# A Nanobody Against the Tautomerase PptA, Trial by Trial

The target is phenylpyruvate tautomerase PptA, an actinomycete enzyme of the 4-oxalocrotonate tautomerase family. The binder is a nanobody, a single antibody domain that meets its target mainly through three loops: CDR1, CDR2 and CDR3.

Target sequence: MSVSLYYTARRTAPLSGPESAAVARVVAARQASFPYEDEESLYVYDPRRAEPGTVLDGSTKMPFDPGRLLPVIAHVLDSVTELRRTLPDAEWHVHMDDLDIEWDGAKGYELPGMRDPDLAAAFAEADREGVEDASDGRATLGP

Starting nanobody sequence: EVQLVESGGGLVQAGGSLRLSCVASGITLEDRLTAWYRQPPGNERDWVATIYRGTKLYADSVKGRFTVSRDNAKNTLYLQMNSLEPEDTATYYCWDFFSQIWGQGTLVTVSS

Structure prediction before any mutation:
Amino acid sequence: MSVSLYYTARRTAPLSGPESAAVARVVAARQASFPYEDEESLYVYDPRRAEPGTVLDGSTKMPFDPGRLLPVIAHVLDSVTELRRTLPDAEWHVHMDDLDIEWDGAKGYELPGMRDPDLAAAFAEADREGVEDASDGRATLGP
Amino acid sequence: EVQLVESGGGLVQAGGSLRLSCVASGITLEDRLTAWYRQPPGNERDWVATIYRGTKLYADSVKGRFTVSRDNAKNTLYLQMNSLEPEDTATYYCWDFFSQIWGQGTLVTVSS
Repeated sequence: MSVSLYYTARRTAPLSGPESAAVARVVAARQASFPYEDEESLYVYDPRRAEPGTVLDGSTKMPFDPGRLLPVIAHVLDSVTELRRTLPDAEWHVHMDDLDIEWDGAKGYELPGMRDPDLAAAFAEADREGVEDASDGRATLGP
Repeated sequence: EVQLVESGGGLVQAGGSLRLSCVASGITLEDRLTAWYRQPPGNERDWVATIYRGTKLYADSVKGRFTVSRDNAKNTLYLQMNSLEPEDTATYYCWDFFSQIWGQGTLVTVSS
């Protein structure tokens, strides 16, 4: 069963030409920095097909690969954070299935534990070897 | 509504064993990143163990003594705790990463 990250920005006024260009630049840069060819990166839907009042809409399917889960979440949430800072006057809704992800003005969008490099590395090593007992005394998933 | 309910805590002598359970409702635990944390009296909540699909991770302090597992048919996460020590005394919580929901906790007291 897969989990997806969803991100939507709503605003009555459509994106201006400069706003559209800035969004396109962020999307291109984040997709180029995404490290996995066979996983979903930041994906913004065609704005010409958006519902009225939606200026940005997209989704990313989370990887089933344990070694990729946290890096993908962090990369995509960082990308959405940058998009929101490009369109700060829109109303944003970011959620992982039924969980709403709260905005923090300083930190942006984040989930507890998403940046733990030791945990991500331990998952990657354990998955490759099939070993159940990765030793990571520093893992700090949530709160 | 998503809920996680822990049970199985209690008073145990050092060297003893306990098994904790965390029953989930409103979500299906299969293929989810779920974890056990513990909060010793007067201290911060510390990570204990994580399971994601078939991969299990443990804090160094519990490795070799604790085992995390999941029964998908019962939608239940387990923590088997062996060779318990007084410093394992804490309230134990289960947690689901994708919903960010915590259980209410179950108290484990290990007497010397």

## The site and the starting interface

Residues are numbered sequentially along each chain as shown, not by an antibody scheme. Structures and outcomes alike are computed; nothing here was measured.

The site on the target is largely greasy. Its helices offer P66, L69, L70, I73, L119, A122, F123 and A126, a strand adds M96, and loops bring M1, V3, M62, P63, F64, L99, L111 and P112.

In the starting model, binder L33 in CDR1 sits against target L69 and F123. In CDR2, binder Y52 hydrogen-bonds to the backbone of target P63 and covers P66 and L69, while R53 lies on F64 and L57 on A122 and F123. In CDR3, binder F97 meets target L70, I73 and L111, F98 meets V3, L69 and M96, and Q100 meets L99, L111 and P112.

Each trial mutates the parent sequence, meaning the best design so far. A mutant predicted to bind better becomes the next parent; otherwise the parent stays.

## Trial 1: Y52A and F97L

What happens to binding if we go with Y52A and F97L together? It is predicted to get weaker, so the parent sequence stays.

In the parent, binder Y52 bonds to the backbone of target P63 and covers P66 and L69, while F97 rests on L70, I73 and L111. The mutant's new contacts can't be read reliably. Alanine has no hydroxyl and little surface, which probably costs binding at position 52, but the pair doesn't show what F97L contributes.

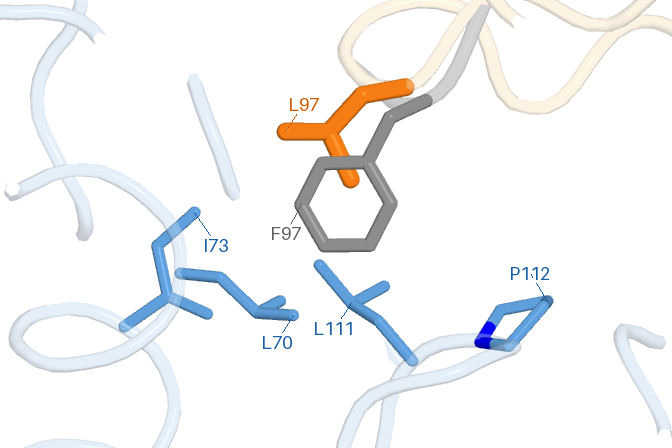
Binder F97L near target L70, I73, L111 and P112, with the old side chain gray, the new one orange and the target blue. Here and below, any dashes link polar atoms that lie close in one sampled model; the text goes by what most predictions agree on, which may be fewer bonds.

## Trial 2: L57I

Does the L57I variant enhance binding of the binder to the target? Yes, it is predicted to enhance binding, and it becomes the parent sequence.

Binder L57 lies on target A122 and F123, and I57 does the same. Elsewhere, binder D31 gains a hydrogen bond to the backbone of target M1. That bond may help, though the model doesn't show how the mutation would cause it.

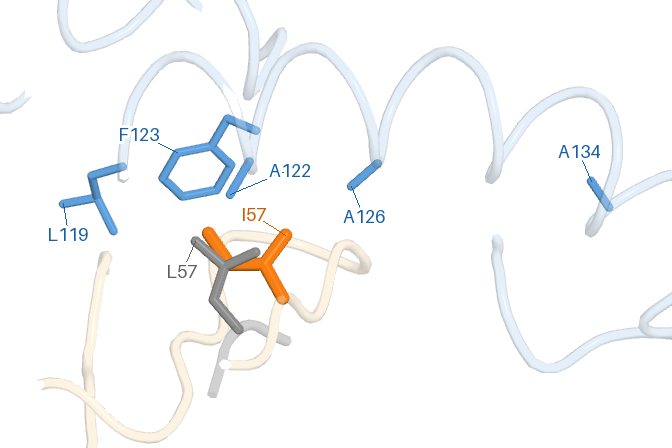
Binder L57I near target L119, A122, F123, A126 and A134.

## Trial 3: Y52S and F97D

Could you give me your best estimate of whether Y52S with F97D strengthens, weakens or preserves binding to the target? Weakens, and by a large margin, by this estimate. The parent sequence stays.

Binder Y52 holds the backbone of target P63 and covers P66, L69 and F123; F97 sits among L70, I73 and L111. No dependable contacts can be given for the replacements. A charged aspartate is likely a poor match for those greasy target residues, and serine is far smaller than tyrosine, but the two effects can't be separated.

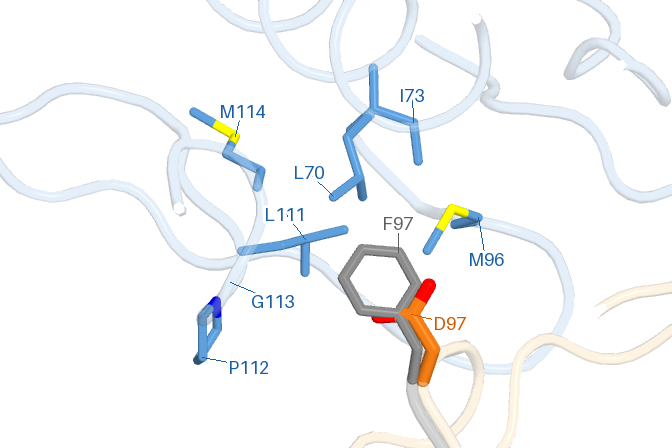
Binder F97D, laid onto the earlier design's pose, near target L70, I73, M96, L111, P112, G113 and M114.

## Trial 4: F98M

What happens to binding if we go with F98M? It is predicted to get weaker, and the parent sequence is kept.

Binder F98 nestles against target V3, L69 and M96. Methionine is also hydrophobic, but the model doesn't settle where it goes. Since this mutation stands alone, the loss suggests that greasiness isn't enough here and that the aromatic ring matters.

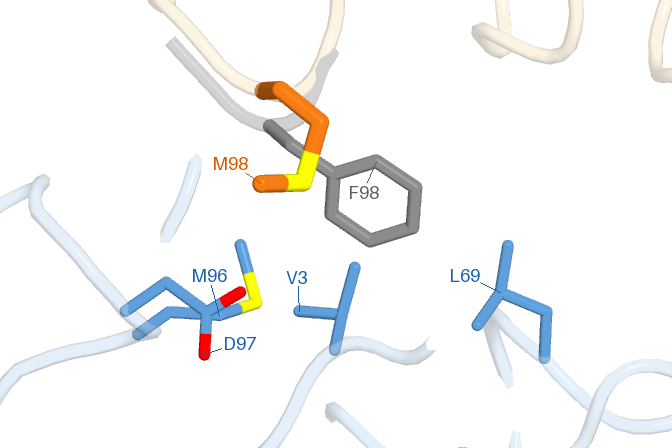
Binder F98M near target V3, L69, M96 and D97.

## Trial 5: R32H and F97L

Does the variant with R32H and F97L enhance binding of the binder to the target? Yes, it is predicted to enhance binding, and both mutations enter the parent sequence.

Binder R32 has no lasting contact with the target, and H32 only grazes V3. At 97, phenylalanine touches L70, I73 and L111, whereas leucine keeps only L111. The binder also shifts, and D31 now rests on target M1 instead of hydrogen-bonding to its backbone. These contacts don't explain the gain, nor do they say which mutation brings it. They do show that leucine at 97 can sit in an improved design.

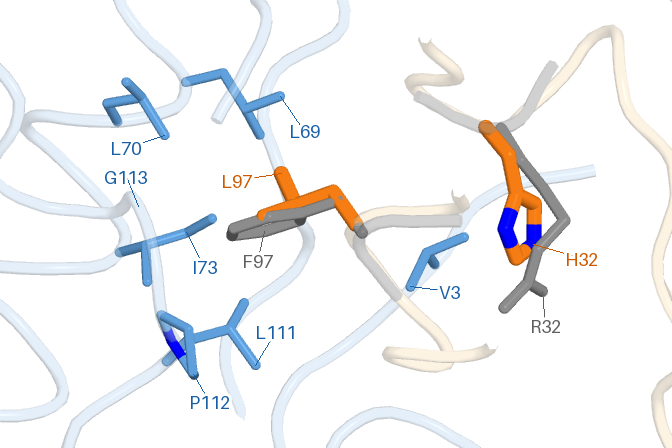
Binder F97L and R32H near target V3, L69, L70, I73, L111, P112 and G113.

## Trial 6: R53P and T55S

Could you give me your best estimate of whether R53P with T55S strengthens, weakens or preserves binding to the target? Weakens, and severely, by this estimate. The parent sequence stands.

Binder R53 lies along target F64 and R138, and T55 touches F123. The modelled mutant gives no trustworthy contacts at either position. Proline is much shorter than arginine and may not cover F64 as well, but T55S changes alongside it, so the blame can't be assigned.

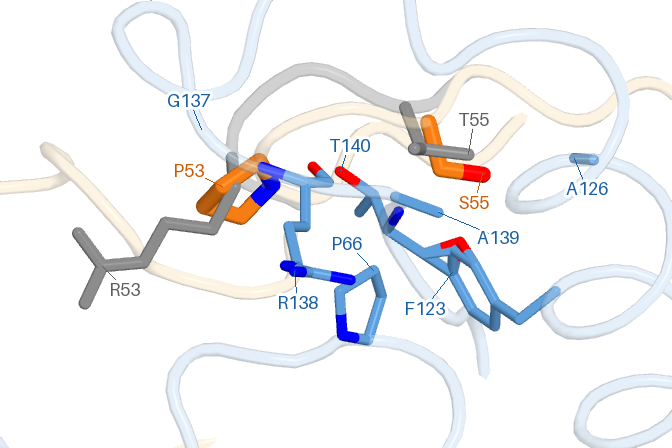
Binder T55S and R53P, laid onto the earlier design's pose, near target P66, F123, A126, G137, R138, A139 and T140.

## Trial 7: T55Y

What happens to binding if we go with T55Y? It is predicted to get much weaker, so the parent sequence is unchanged.

Binder T55 is a small residue resting on target F123. Tyrosine could in principle offer more surface, yet its placement is unclear in the model. Its bulk is probably too much for this spot.

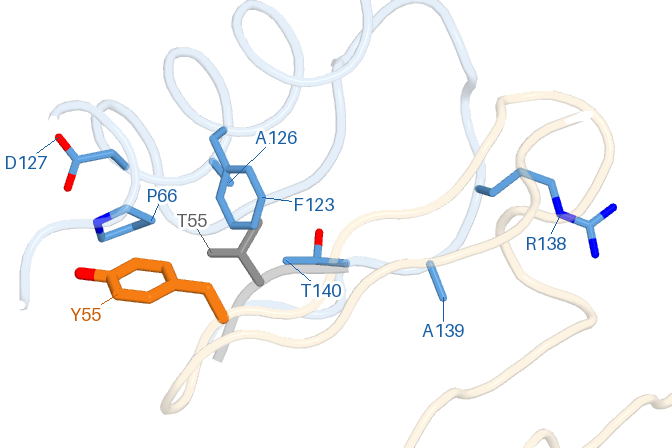
Binder T55Y near target P66, F123, A126, D127, R138, A139 and T140.

## Trial 8: R53M and G54M

Does the variant with R53M and G54M enhance binding of the binder to the target? Yes, it is predicted to enhance binding, and the parent sequence now carries both.

Binder R53 covers target F64 and R138; M53 keeps F64 and leaves R138. Binder G54 has only a slight touch on D136 and R138, and M54 has no lasting contact. The binder shifts again. Losing a positive charge beside target R138, also positive, may help, but the separate effects of the two mutations remain unknown.

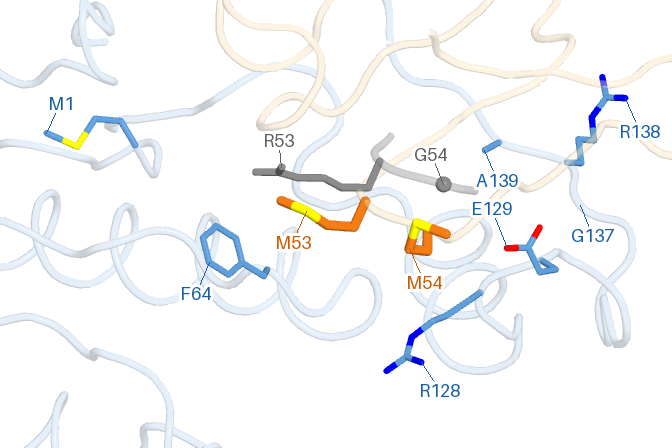
Binder R53M and G54M near target M1, F64, R128, E129, G137, R138 and A139.

## Trial 9: F98L

Could you give me your best estimate of whether F98L strengthens, weakens or preserves binding to the target? Weakens, by a wide margin, by this estimate. The parent sequence holds.

Binder F98 now reaches target M62 as well as V3, L69 and M96. Leucine is hydrophobic but smaller and has no ring, and its contacts can't be pinned down. As with F98M, the likely reading is that the aromatic side chain is what this pocket favors.

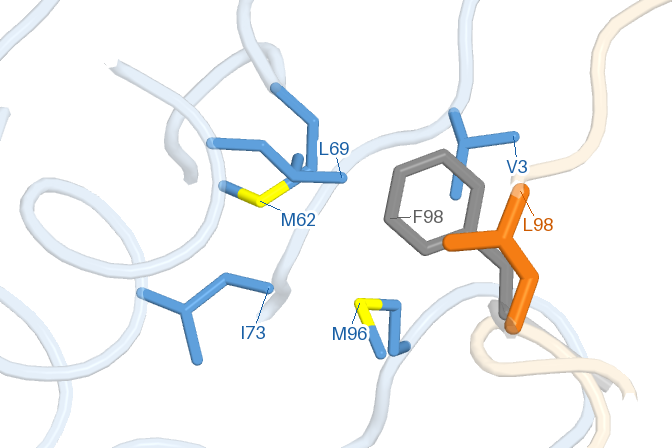
Binder F98L near target V3, M62, L69, I73 and M96.

## Trial 10: T55Y, on the newer parent

What happens to binding if we go with T55Y now that the parent sequence has changed around it? It is predicted to get much weaker, and the parent stays.

Binder T55 now touches target P66 as well as F123. The tyrosine again has no reliable placement. Excess size remains the likely problem, even with methionines at 53 and 54.

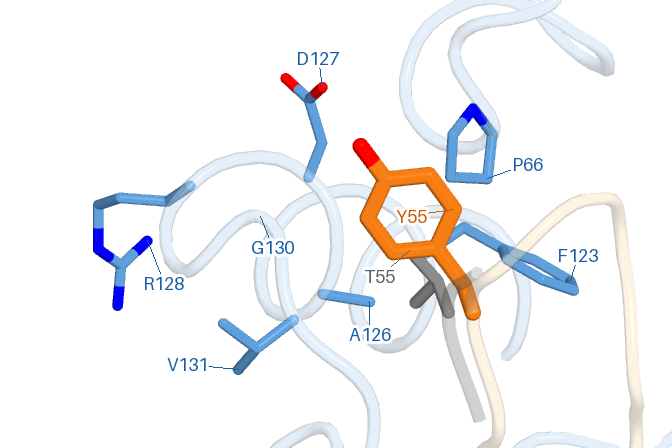
Binder T55Y near target P66, F123, A126, D127, R128, G130 and V131.

## Trial 11: I57V

Does the I57V variant enhance binding of the binder to the target? Yes, it is predicted to enhance binding, and V57 joins the parent sequence.

Valine, slightly smaller than isoleucine, keeps the contacts with target A122 and F123. The binder shifts a little, and its T50 comes to rest on target L119. That added contact may contribute to the gain.

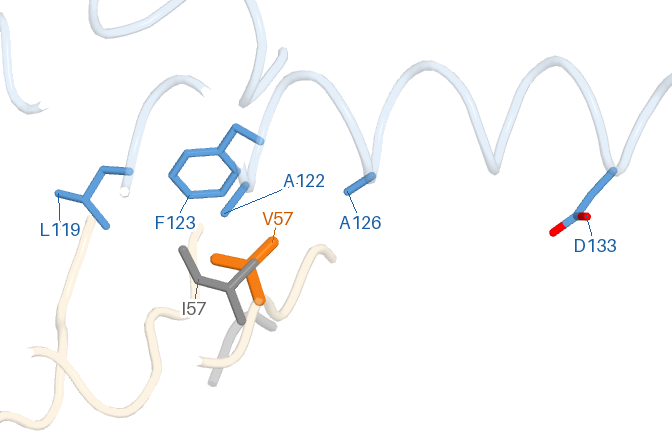
Binder I57V near target L119, A122, F123, A126 and D133.

## Trial 12: L33I

Could you give me your best estimate of whether L33I strengthens, weakens or preserves binding to the target? Weakens, and heavily, by this estimate. The parent sequence stays.

Binder L33 and its replacement I33 both sit on target L69 and F123. The one listed loss is elsewhere, where binder F98 no longer reaches M62. That seems too little to account for so large a drop, so the contacts leave it mostly unexplained.

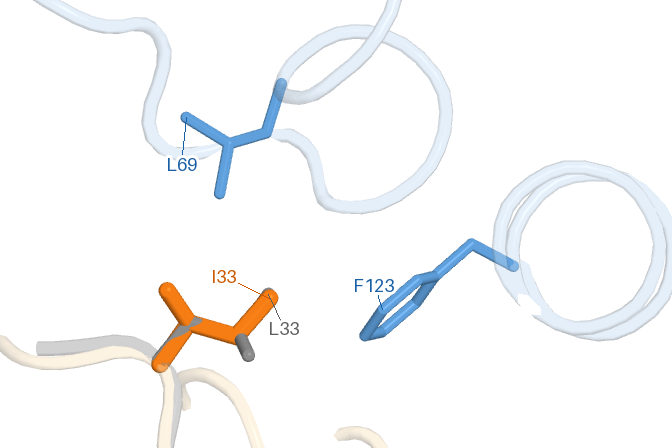
Binder L33I near target L69 and F123.

## Trial 13: Y52D and S99P

What happens to binding if we go with Y52D and S99P? It is predicted to get far weaker, and the parent sequence is retained.

Binder Y52 bonds to the backbone of target P63 and covers F64, P66, L69 and F123. In the mutant the binder sits differently, and D52 only brushes target S20. S99 had a faint touch on target L99, which P99 lacks. A small, charged aspartate is probably a poor stand-in for tyrosine on this greasy surface, though S99P may share the blame.

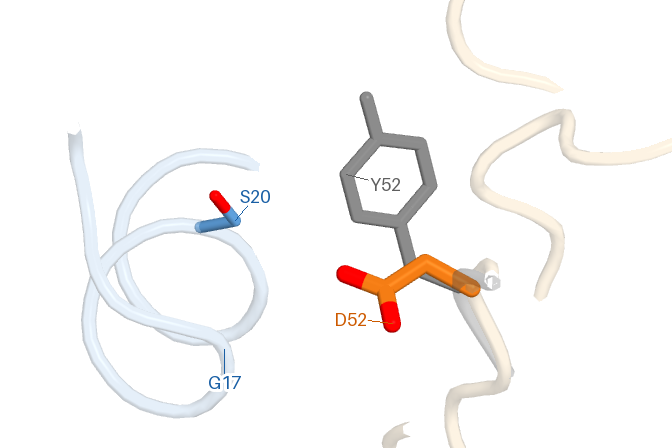
Binder Y52D near target G17 and S20, with the old binder laid onto the new pose.

## Trial 14: Y52S and F98M

Does the variant with Y52S and F98M enhance binding of the binder to the target? No, it is predicted to reduce binding greatly, so the parent sequence remains.

Binder Y52 holds P63 and covers F64, P66, L69 and F123, while F98 covers V3, M62, L69 and M96. Neither new side chain is placed dependably. Both aromatic rings disappear at once, which likely hurts, but their shares can't be told apart.

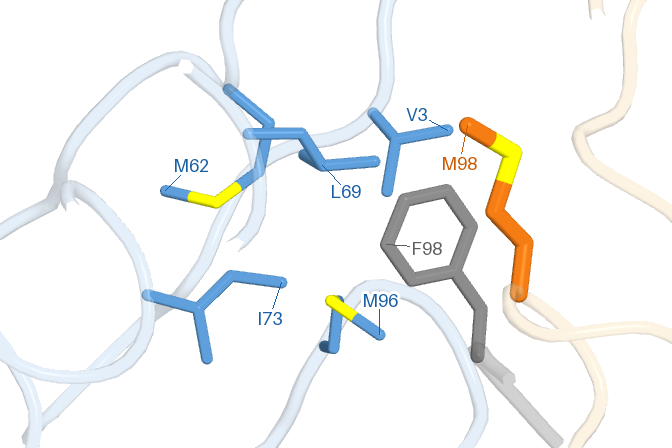
Binder F98M near target V3, M62, L69, I73 and M96.

## Trial 15: V57L and S99R

Could you give me your best estimate of whether V57L with S99R strengthens, weakens or preserves binding to the target? Weakens, very markedly, by this estimate. The parent sequence is kept.

Binder V57 lies on target A122 and F123, and S99 lightly touches L99. The mutant's contacts are uncertain at both positions. Arginine brings charge and bulk next to a greasy leucine, a plausible cost, but the return to leucine at 57 could also contribute.

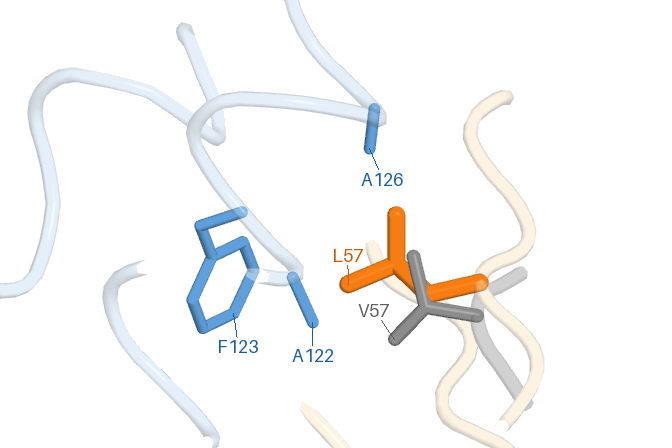
Binder V57L near target A122, F123 and A126.

## The best design

The best design is the parent that emerged from I57V. Relative to the start it carries R32H, R53M, G54M, L57V and F97L, and it is predicted to bind far better.

Final nanobody sequence: EVQLVESGGGLVQAGGSLRLSCVASGITLEDHLTAWYRQPPGNERDWVATIYMMTKVYADSVKGRFTVSRDNAKNTLYLQMNSLEPEDTATYYCWDLFSQIWGQGTLVTVSS

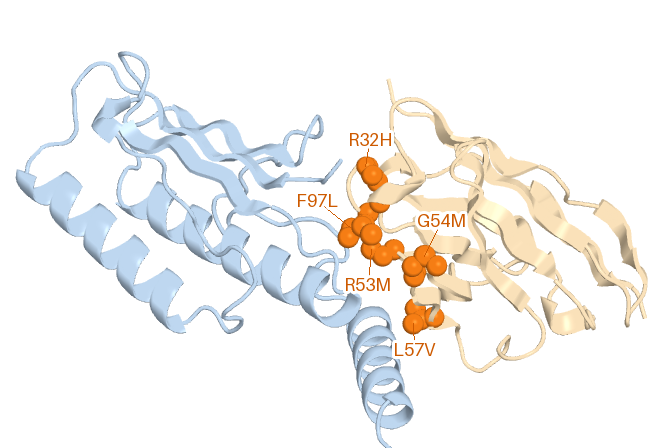
The whole final complex, target pale blue and binder pale orange, with side chains that differ from the start as orange spheres.

## What this target wants from a binder

The predictions favor a greasy, well-fitted surface anchored by a few particular side chains. The clearest is binder F98, against target V3, M62, L69 and M96: methionine and leucine each lose when tried alone, so an aromatic ring looks important. L33, on L69 and F123, also looks particular, since even isoleucine costs a great deal.

Binder Y52 pairs a broad ring with a hydrogen bond to the backbone of P63. Alanine, serine and aspartate all accompany losses there, always beside a second mutation, so keeping tyrosine is sensible but not proven.

Position 55 favors something small against P66 and F123; tyrosine fails in both parents. Position 57 favors a compact, branched side chain on A122 and F123, with isoleucine and then valine each improving the prediction. At 53, methionine over F64 appears in a gain shared with G54M, so arginine's charge isn't needed there.

Position 97 accepts leucine against L111, though its own effect is never isolated. Aspartate there coincides with a large loss and is best avoided on such greasy ground. Proline and arginine at 99 also appear only in losing pairs, which argues for caution, not a rule. Q100, which touches L99, L111 and P112, is never mutated, so its importance rests on its modelled contacts alone.